Designing a minibinder against PxpB

The target is PxpB, a subunit of 5-oxoprolinase from Cyclobacteriaceae, possibly represented here by a single domain.

Target sequence: MDIKLKLIQSRLLEISWPKEISPKTLSEMIEVKRFLEKEYTEGIKEIRMGYHCLSLKLQIEITKEEAEELLEEIQAVKLEIQVPTSKLWTIPVCYDGEWGIDLEKISKIHNLSPEEIIKRHLSPEYLLYFYGFLPGFMYLGGLDETLNTPRKSNPDRSVPAGSVAIGGKQTGIYPSESPGGWHVLGNCPISIFDINQNPPVKAQVNDKIKFKAIDLDEYKELKALSKAGKYQLQHD

The site combines a face of strands, bearing target residues Leu12, Glu14 and Arg48, with loops bearing Lys19, Phe133, Arg151 and Lys169. A helical binder of 79 residues meets it through its second, third and fourth helices and the loop after the third.

Starting binder: HSREAKYAFADAMIRTVEANTKDRSIREEIVWEIRRQARDEDDKEDLLFAVVPILRSFDPYGEDYKNDEVIDRAARLKD

Co-folded model of the target and the binder:
Amino acid sequence: MDIKLKLIQSRLLEISWPKEISPKTLSEMIEVKRFLEKEYTEGIKEIRMGYHCLSLKLQIEITKEEAEELLEEIQAVKLEIQVPTSKLWTIPVCYDGEWGIDLEKISKIHNLSPEEIIKRHLSPEYLLYFYGFLPGFMYLGGLDETLNTPRKSNPDRSVPAGSVAIGGKQTGIYPSESPGGWHVLGNCPISIFDINQNPPVKAQVNDKIKFKAIDLDEYKELKALSKAGKYQLQHD
Amino acid sequence: HSREAKYAFADAMIRTVEANTKDRSIREEIVWEIRRQARDEDDKEDLLFAVVPILRSFDPYGEDYKNDEVIDRAARLKD
């Protein structure tokens, strides 16, 4: 594995892979995370994932030498088979009306029709890498590179909950209202995160996400069902 | 005291981000996220732990801002 270990503070380790969004990296991170959770159950309070890093919160302080020994153990981890099951989740997105907020802007940037942008955004099966800073914010990989769009020069103070957007080489869904600089293509009427459910998110790391276009009438219907707790995200 | 140290640490991280992130969109999003995490986390260690993978993920290819330098400087901050 092409990894580095950094003792950020005496109880905080980072294990990092090369800076890229890569399915191979995700597979290695999952196996390393499993190893750590199995072999260091008592020594590690929590592991958090990024696209290409694992952040480890430790029970006790360790030295740089102990961290280097841990790196040697991690390098010896056998990369077995991938996780045997992953689900494909269908996420409804309305690109019409008020929800395609930045579609015309993206259309001009790329010299593509709004319809072609939507087609290319819908086409991939996206891979779920991790949940981010906003509860339920899915960090996905697989955006068609022709849709790569630098963040807005002036970020929005408030991006609506459910906004499906592109920023840099990434796409995702804002699970709640927040500030952001991504370009908004549409809106998902379904709640991705519900603190009153167990688990509070449905899709798991390494699951696949596919967007499905819906019109304004279906958007309103699904939003009402979701608010009433009567709609569940669909999967294969 | 740990709450007070957490917010002082968050402010120091924000100043570090502002000094090392020239893209306004990335800078403002990181600052907003640091402030939000500061409300949610119990102390400065928890705050740093929470934001490291997030700081890495704002520019996953390392093309637009110096997330290594931001994290390195944050790790060296005093109370």

The structures and effects described here come from computer modelling and remain unverified by experiment. Each mutant is made from the running best and compared with it. All substitutions are in the binder.

Mutant 1. What does isoleucine in place of Ser57, in the third helix, do? Prediction: The mutant binds worse. Serine touches the target's Phe130 and makes a backbone hydrogen bond to its Gln170. Isoleucine loses that bond but also reaches Phe133 and Tyr139, while the binder's Glu41 gives up a salt bridge to the target's Arg48. A branched side chain may be awkward here, even among aromatic neighbours.

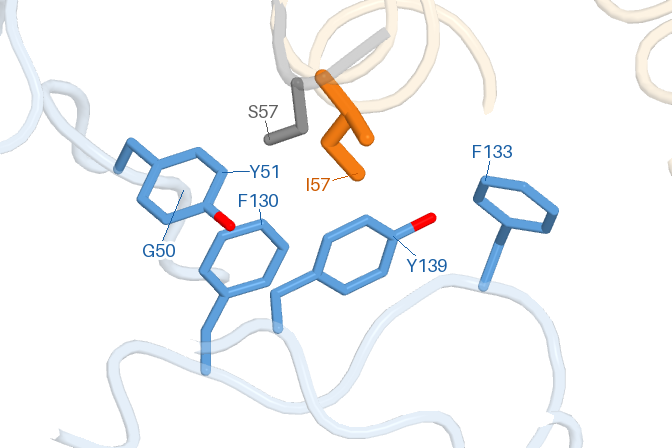
Isoleucine (orange) in place of Ser57 (gray), with target residues including Phe130, Phe133 and Tyr139 in blue. Each close-up shows one of several predicted models, with close polar atoms joined by dashes; a bond that most other predictions lack is treated as absent in the text.

Mutant 2. How does glutamine in place of Arg36, in the second helix, fare? Prediction: Affinity is essentially unchanged. Arginine hydrogen-bonds to the backbone of the target's Phe133 and rests against Leu134, whereas the shorter glutamine makes no lasting contact. Those interactions apparently contribute little, and the starting design stays.

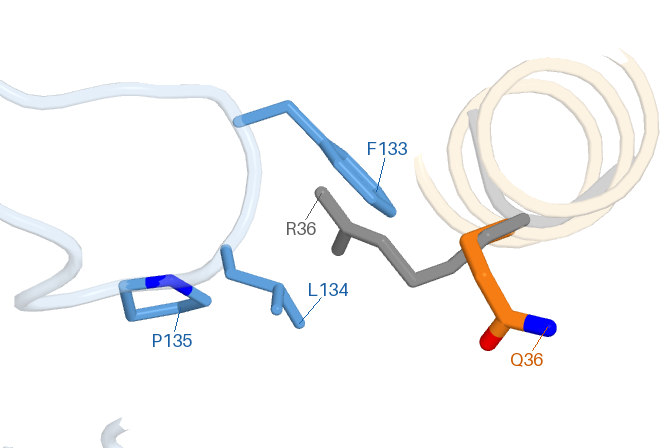
Glutamine in place of Arg36, near the target's Phe133, Leu134 and Pro135.

Mutant 3. What follows from glutamine in place of Pro53, in the third helix, with aspartate in place of Tyr61 and glutamate in place of Gly62 in the next loop? Prediction: Affinity increases. Proline only grazes the target, but glutamine lies against Arg48 and Phe133 and hydrogen-bonds to the Tyr131 backbone. Asp61 trades tyrosine's contacts around the target's Ile21 for a salt bridge to Lys169, and Glu62 adds one to Arg151. Better filling and complementary charge are both plausible causes, though their shares are unknown. This becomes the running best.

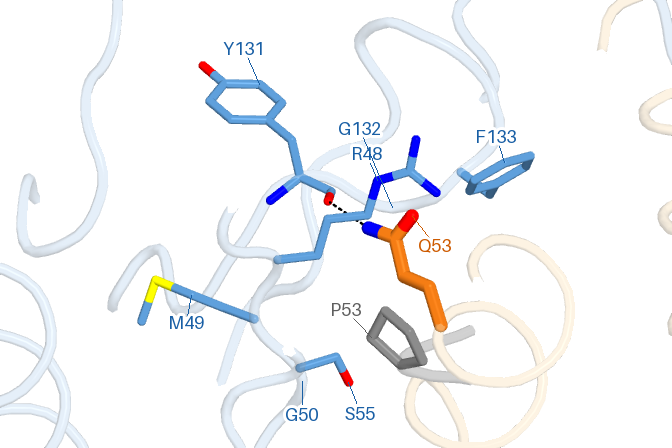
Glutamine in place of Pro53, with the target's Arg48, Tyr131 and Phe133.

Mutant 4. What happens with lysine in place of Leu48 and tyrosine in place of Arg56, both in the third helix? Prediction: Binding is far worse, and the model cannot place the binder reliably. In the running best, Leu48 sits against the target's Gln9 and Leu12, while Arg56 pairs with Glu14 and touches Cys53. Putting a charge against a leucine and removing a salt bridge could each be costly, but no new contacts are available to judge by.

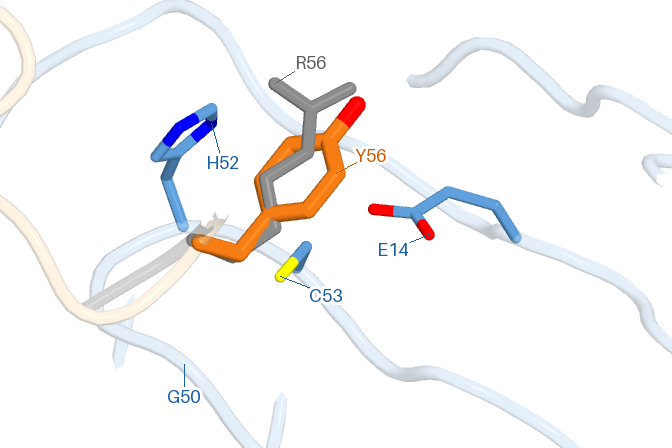
Tyrosine in place of Arg56, with the target's Glu14, His52 and Cys53.

Mutant 5. Does glutamine in place of Lys44, in the third helix, alter the complex? Prediction: Affinity stays about level. Neither side chain holds a contact with the target, so removing this charge seems to matter little. Lysine is retained.

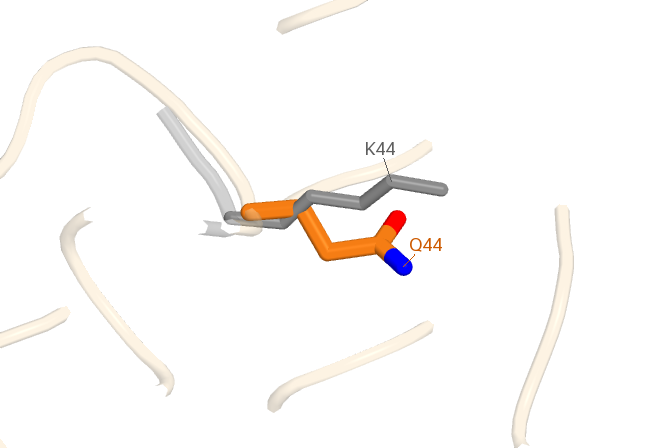
Glutamine in place of Lys44, with no target residue near enough to draw.

Mutant 6. What comes of alanine in place of Gln37 in the second helix, proline in place of Gln53, and methionine in place of the loop residue Asp59? Prediction: The complex is strongly destabilized. Ala37 still touches the target's Phe133, but Pro53 surrenders glutamine's close fit against Arg48 and Phe133 and its bond to Tyr131. Met59 contacts Lys19 and His52 where aspartate contacted Ile21, and the binder's Pro60 loses hold of Lys19 and Ile21. Poorer filling at position 53 and a disturbed loop are both reasonable suspects.

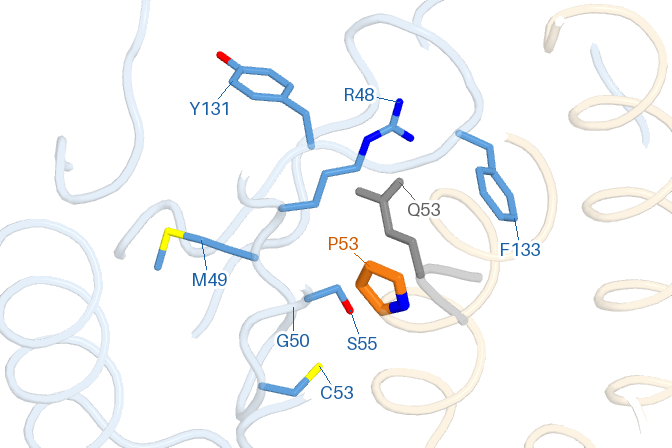
Proline in place of Gln53, with the target's Arg48, Tyr131 and Phe133.

Mutant 7. What does alanine in place of Gln37 do alone? Prediction: Affinity is higher. Both residues touch the target's Phe133, so their own contacts do not explain the gain. Elsewhere, the binder's Gln53 gains a hydrogen bond to Arg48 and its Arg24 meets Pro155, hinting that a small, helix-favouring residue lets the binder settle better. Ala37 joins the running best, and the loss in mutant 6 now points to Pro53, Met59 or both.

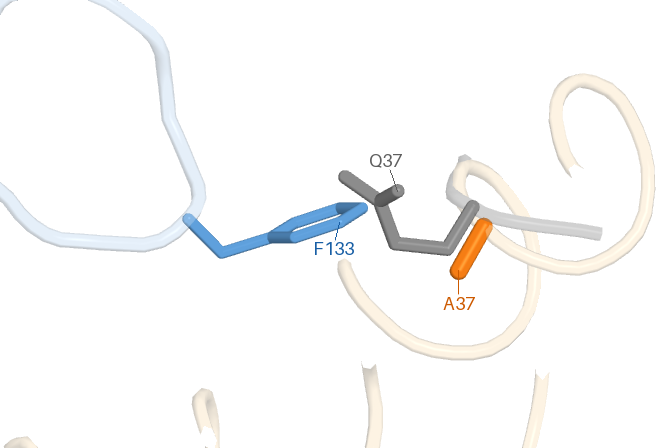
Alanine in place of Gln37, beside the target's Phe133.

Mutant 8. How does the binder respond to threonine in place of Ser25, in the second helix, with arginine in place of Phe58 and glutamate in place of Asp64 in the loop? Prediction: It binds much worse and shifts on the target. Thr25 loses serine's contacts with the target's Arg151 and Pro155, and the binder's Arg24 and Ile26 also let go. Arg58 still lies against Arg151, but brings a positive charge where phenylalanine offered a neutral ring. Repulsion may therefore contribute. Position 64 makes no lasting contact in either form.

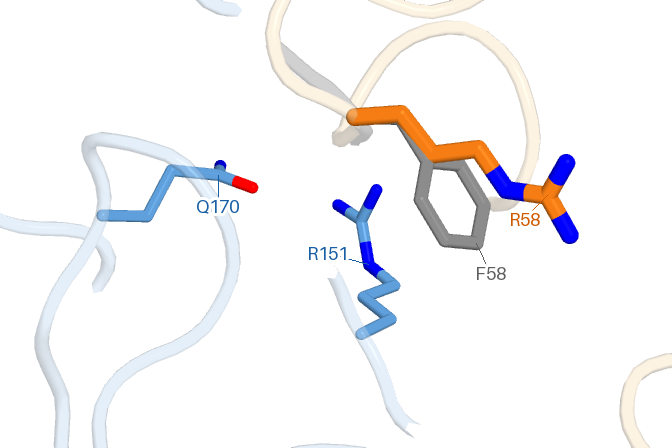
Arginine in place of Phe58, with the target's Arg151 and Gln170.

Mutant 9. What is the effect of lysine in place of Glu28, in the second helix, with methionine in place of Phe49 and tyrosine in place of Ala50 in the third? Prediction: Affinity falls sharply. Lys28 loses glutamate's contact with the target's Pro155. Met49 covers much the same strand surface as phenylalanine, and Tyr50 reaches Arg48 as well as Phe133. However, the binder's Arg24, Ser25 and Ile26 lose contacts with Pro155 or Arg151. Extra bulk at position 50 might lever the second helix away, or Lys28 might be unwelcome near Arg151.

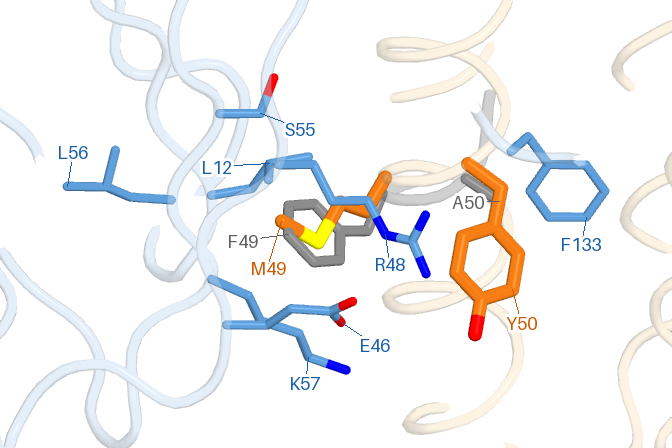
Methionine in place of Phe49 and tyrosine in place of Ala50, with the target's Leu12, Arg48 and Phe133.

Mutant 10. What about methionine in place of Arg36, aspartate in place of Glu41 in the following loop, and arginine in place of Ala74 in the fourth helix? Prediction: Affinity decreases. Met36 rests on the target's Phe133, which arginine only brushes in the running best. Asp41 and Arg74 lose their predecessors' faint contacts with Phe133 and Gln9, respectively, and the binder's Pro60 leaves Tyr51. These modest changes offer no clear explanation.

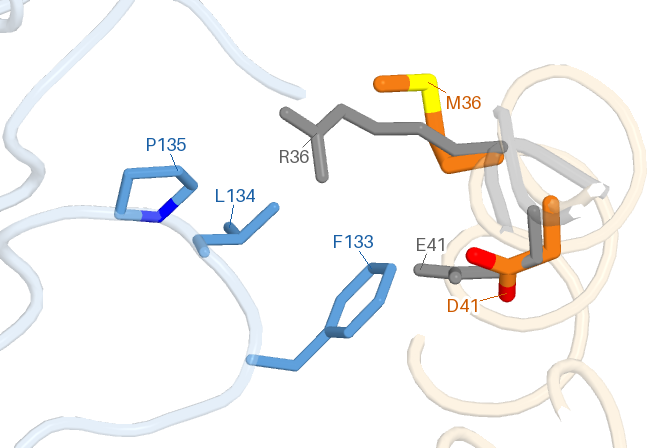
Methionine in place of Arg36 and aspartate in place of Glu41, with the target's Phe133 and Leu134.

Mutant 11. How do leucine in place of Phe49, leucine in place of Asp59 and valine in place of Pro60 act together? Prediction: They destabilize the complex. Leu49 no longer reaches the target's Leu12, and Leu59 keeps Ile21 but exchanges Gln170 for Tyr51. Proline nestles among the target's Lys19, Glu20, Ile21, Tyr51 and His52, whereas valine merely skims Lys19. Its rigid ring may shape the loop to fit this hollow, although the substitutions cannot be judged separately.

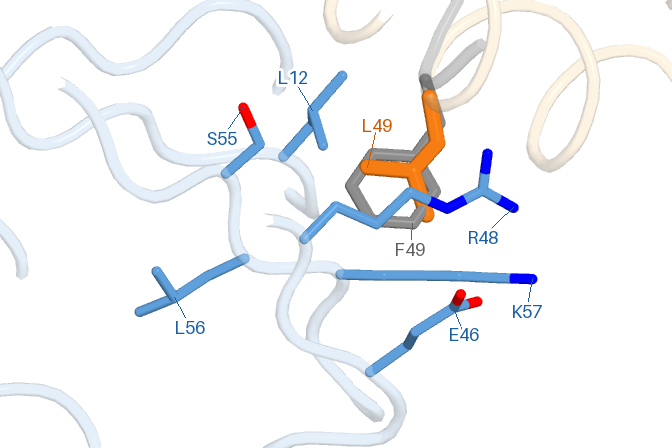
Leucine in place of Phe49, with the target's Leu12, Glu46, Arg48 and Lys57.

Mutant 12. What results from glutamate in place of Gln53, with tryptophan in place of Asp68 and serine in place of Leu77 in the fourth helix? Prediction: Affinity is much lower. Glu53 turns the hydrogen bond to the target's Arg48 into a salt bridge but loses Phe133. Trp68 forfeits aspartate's salt bridge to Lys19, and position 77 stays clear of the target. Burying an acid at position 53 may cost more than the ion pair repays, and losing Leu77 could weaken the binder's own fold.

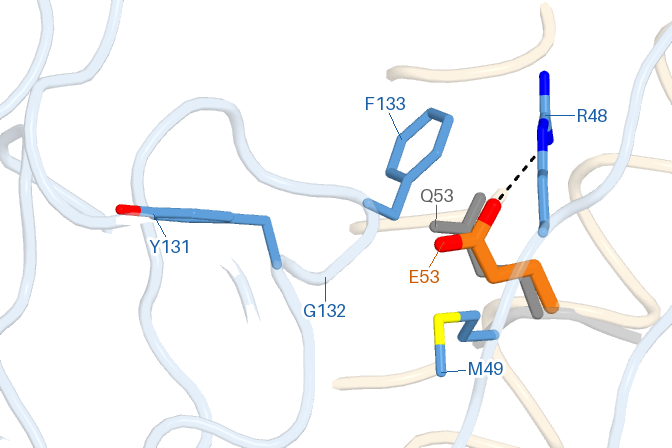
Glutamate in place of Gln53, with the target's Arg48, Tyr131 and Phe133.

Mutant 13. What does isoleucine in place of Ser57 do alongside leucine in place of Lys78, in the fourth helix? Prediction: The mutant binds worse. Leu78 reaches the target's Gln9, where lysine has no lasting contact. Ile57 keeps serine's contacts with Phe130, Tyr139 and Gln170, but the binder's Gln53 loses its bond to Arg48 and its Ile26 leaves Arg151. Taken with mutant 1, this suggests that isoleucine's bulk unsettles the surrounding interface even when the Gln170 bond survives.

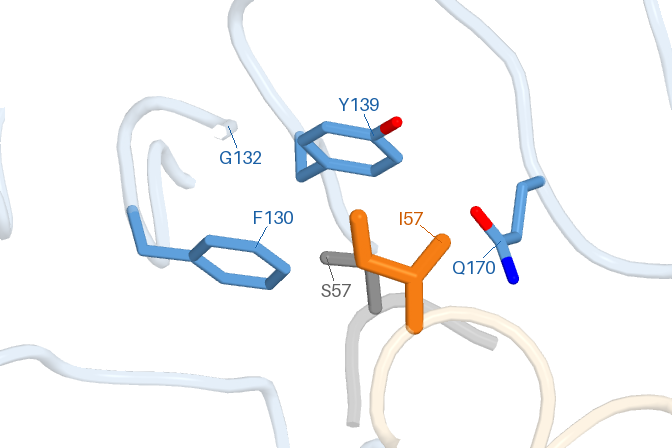
Isoleucine in place of Ser57, with the target's Phe130, Tyr139 and Gln170.

Mutant 14. What happens with tryptophan in place of Glu33, in the second helix, tyrosine in place of Gln53 and tyrosine in place of Arg56? Prediction: Affinity hardly moves. Trp33 covers the target's Phe133 and Leu134, which glutamate only brushes. Tyr53 exchanges the Arg48 hydrogen bond for bonds to the Tyr131 and Gly132 backbone. Tyr56 replaces the Glu14 salt bridge with a hydrogen bond and spreads around Cys53. Gains and losses may cancel, and the running best stays. Since Tyr56 is tolerated here, Lys48 becomes the likelier cause of the loss in mutant 4.

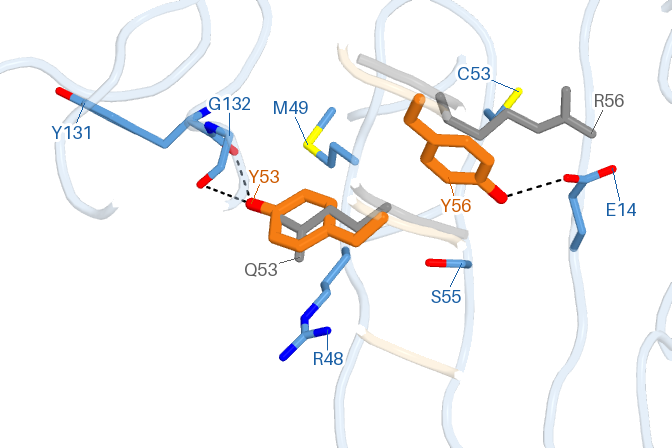
Tyrosine in place of Arg56 and of Gln53, with the target's Glu14, Arg48, Cys53 and Tyr131.

Mutant 15. How does tyrosine in place of Glu33 fare together with leucine in place of Lys78? Prediction: The pair stabilizes the complex. Tyr33 lies against the target's Phe133 and Leu134, joined there by the binder's Trp32 and Arg36, while Leu78 again meets Gln9. Covering that hydrophobic patch with a ring plausibly helps, though neither substitution is tested alone. The gain comes despite the binder's Asp68 losing its salt bridge to Lys19. Both substitutions enter the running best.

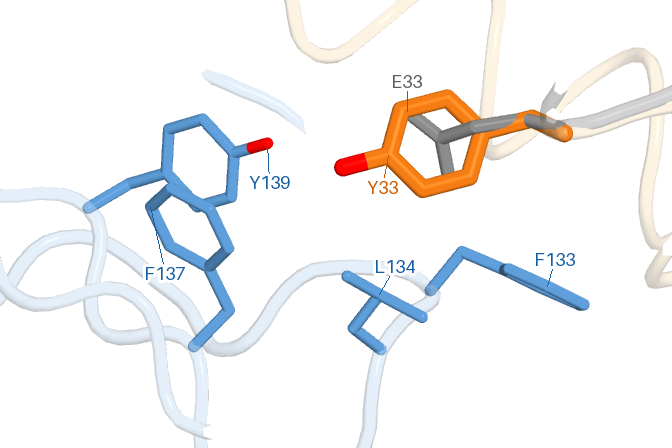
Tyrosine in place of Glu33, with the target's Phe133, Leu134, Phe137 and Tyr139.

Mutant 16. What do serine in place of Asp23, just before the second helix, and valine in place of Ile26, within it, do? Prediction: Binding is about the same. Position 23 holds no target contact either way. The shorter valine only grazes the target's Arg151, and the binder's Ser25 loses it too, while its Asp59 gains a hydrogen bond to the Lys169 backbone. This edge seems to tolerate a little trimming. Neither substitution is kept.

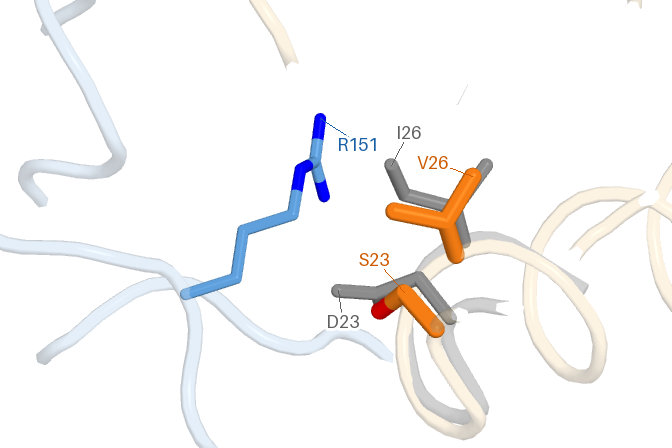
Valine in place of Ile26 and serine in place of Asp23, with the target's Arg151.

The overall best is mutant 15, which carries Tyr33, Ala37, Gln53, Asp61, Glu62 and Leu78. It is predicted to bind far better than the starting design, and its modelled interface is confident.

Final binder: HSREAKYAFADAMIRTVEANTKDRSIREEIVWYIRRAARDEDDKEDLLFAVVQILRSFDPDEEDYKNDEVIDRAARLLD

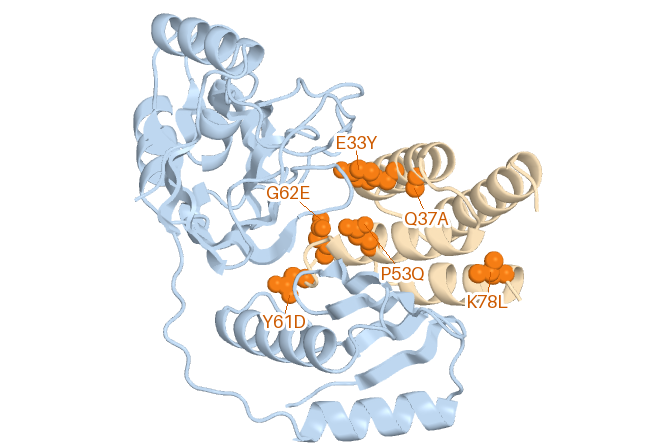
The final complex, with the target pale blue, the binder pale orange and side chains that differ from the start as orange spheres.

The predictions favor surrounding the target's Phe133 and Leu134 with an aromatic ring at binder position 33, alanines at 37 and 50, and a neutral hydrogen-bonding residue at 53, beside the target's Arg48. They favor keeping the binder's Leu48 and Phe49 on the strands, a small serine at 57, Phe58 against the target's Arg151, and Pro60 in its hollow. Binder acids at 29 and 62 complement Arg151, and one at 61 complements Lys169. The binder's Arg56 pairs with the target's Glu14, while Leu78 adds contact with Gln9.

The predictions argue against isoleucine at binder position 57. They also cast doubt on positive charge at 48 or 58, proline or glutamate at 53, bulk at 50 and replacing Pro60, though these appear only in combination with other substitutions. Added contacts alone do not ensure higher predicted affinity, so each new side chain should be judged by what the rest of the interface keeps.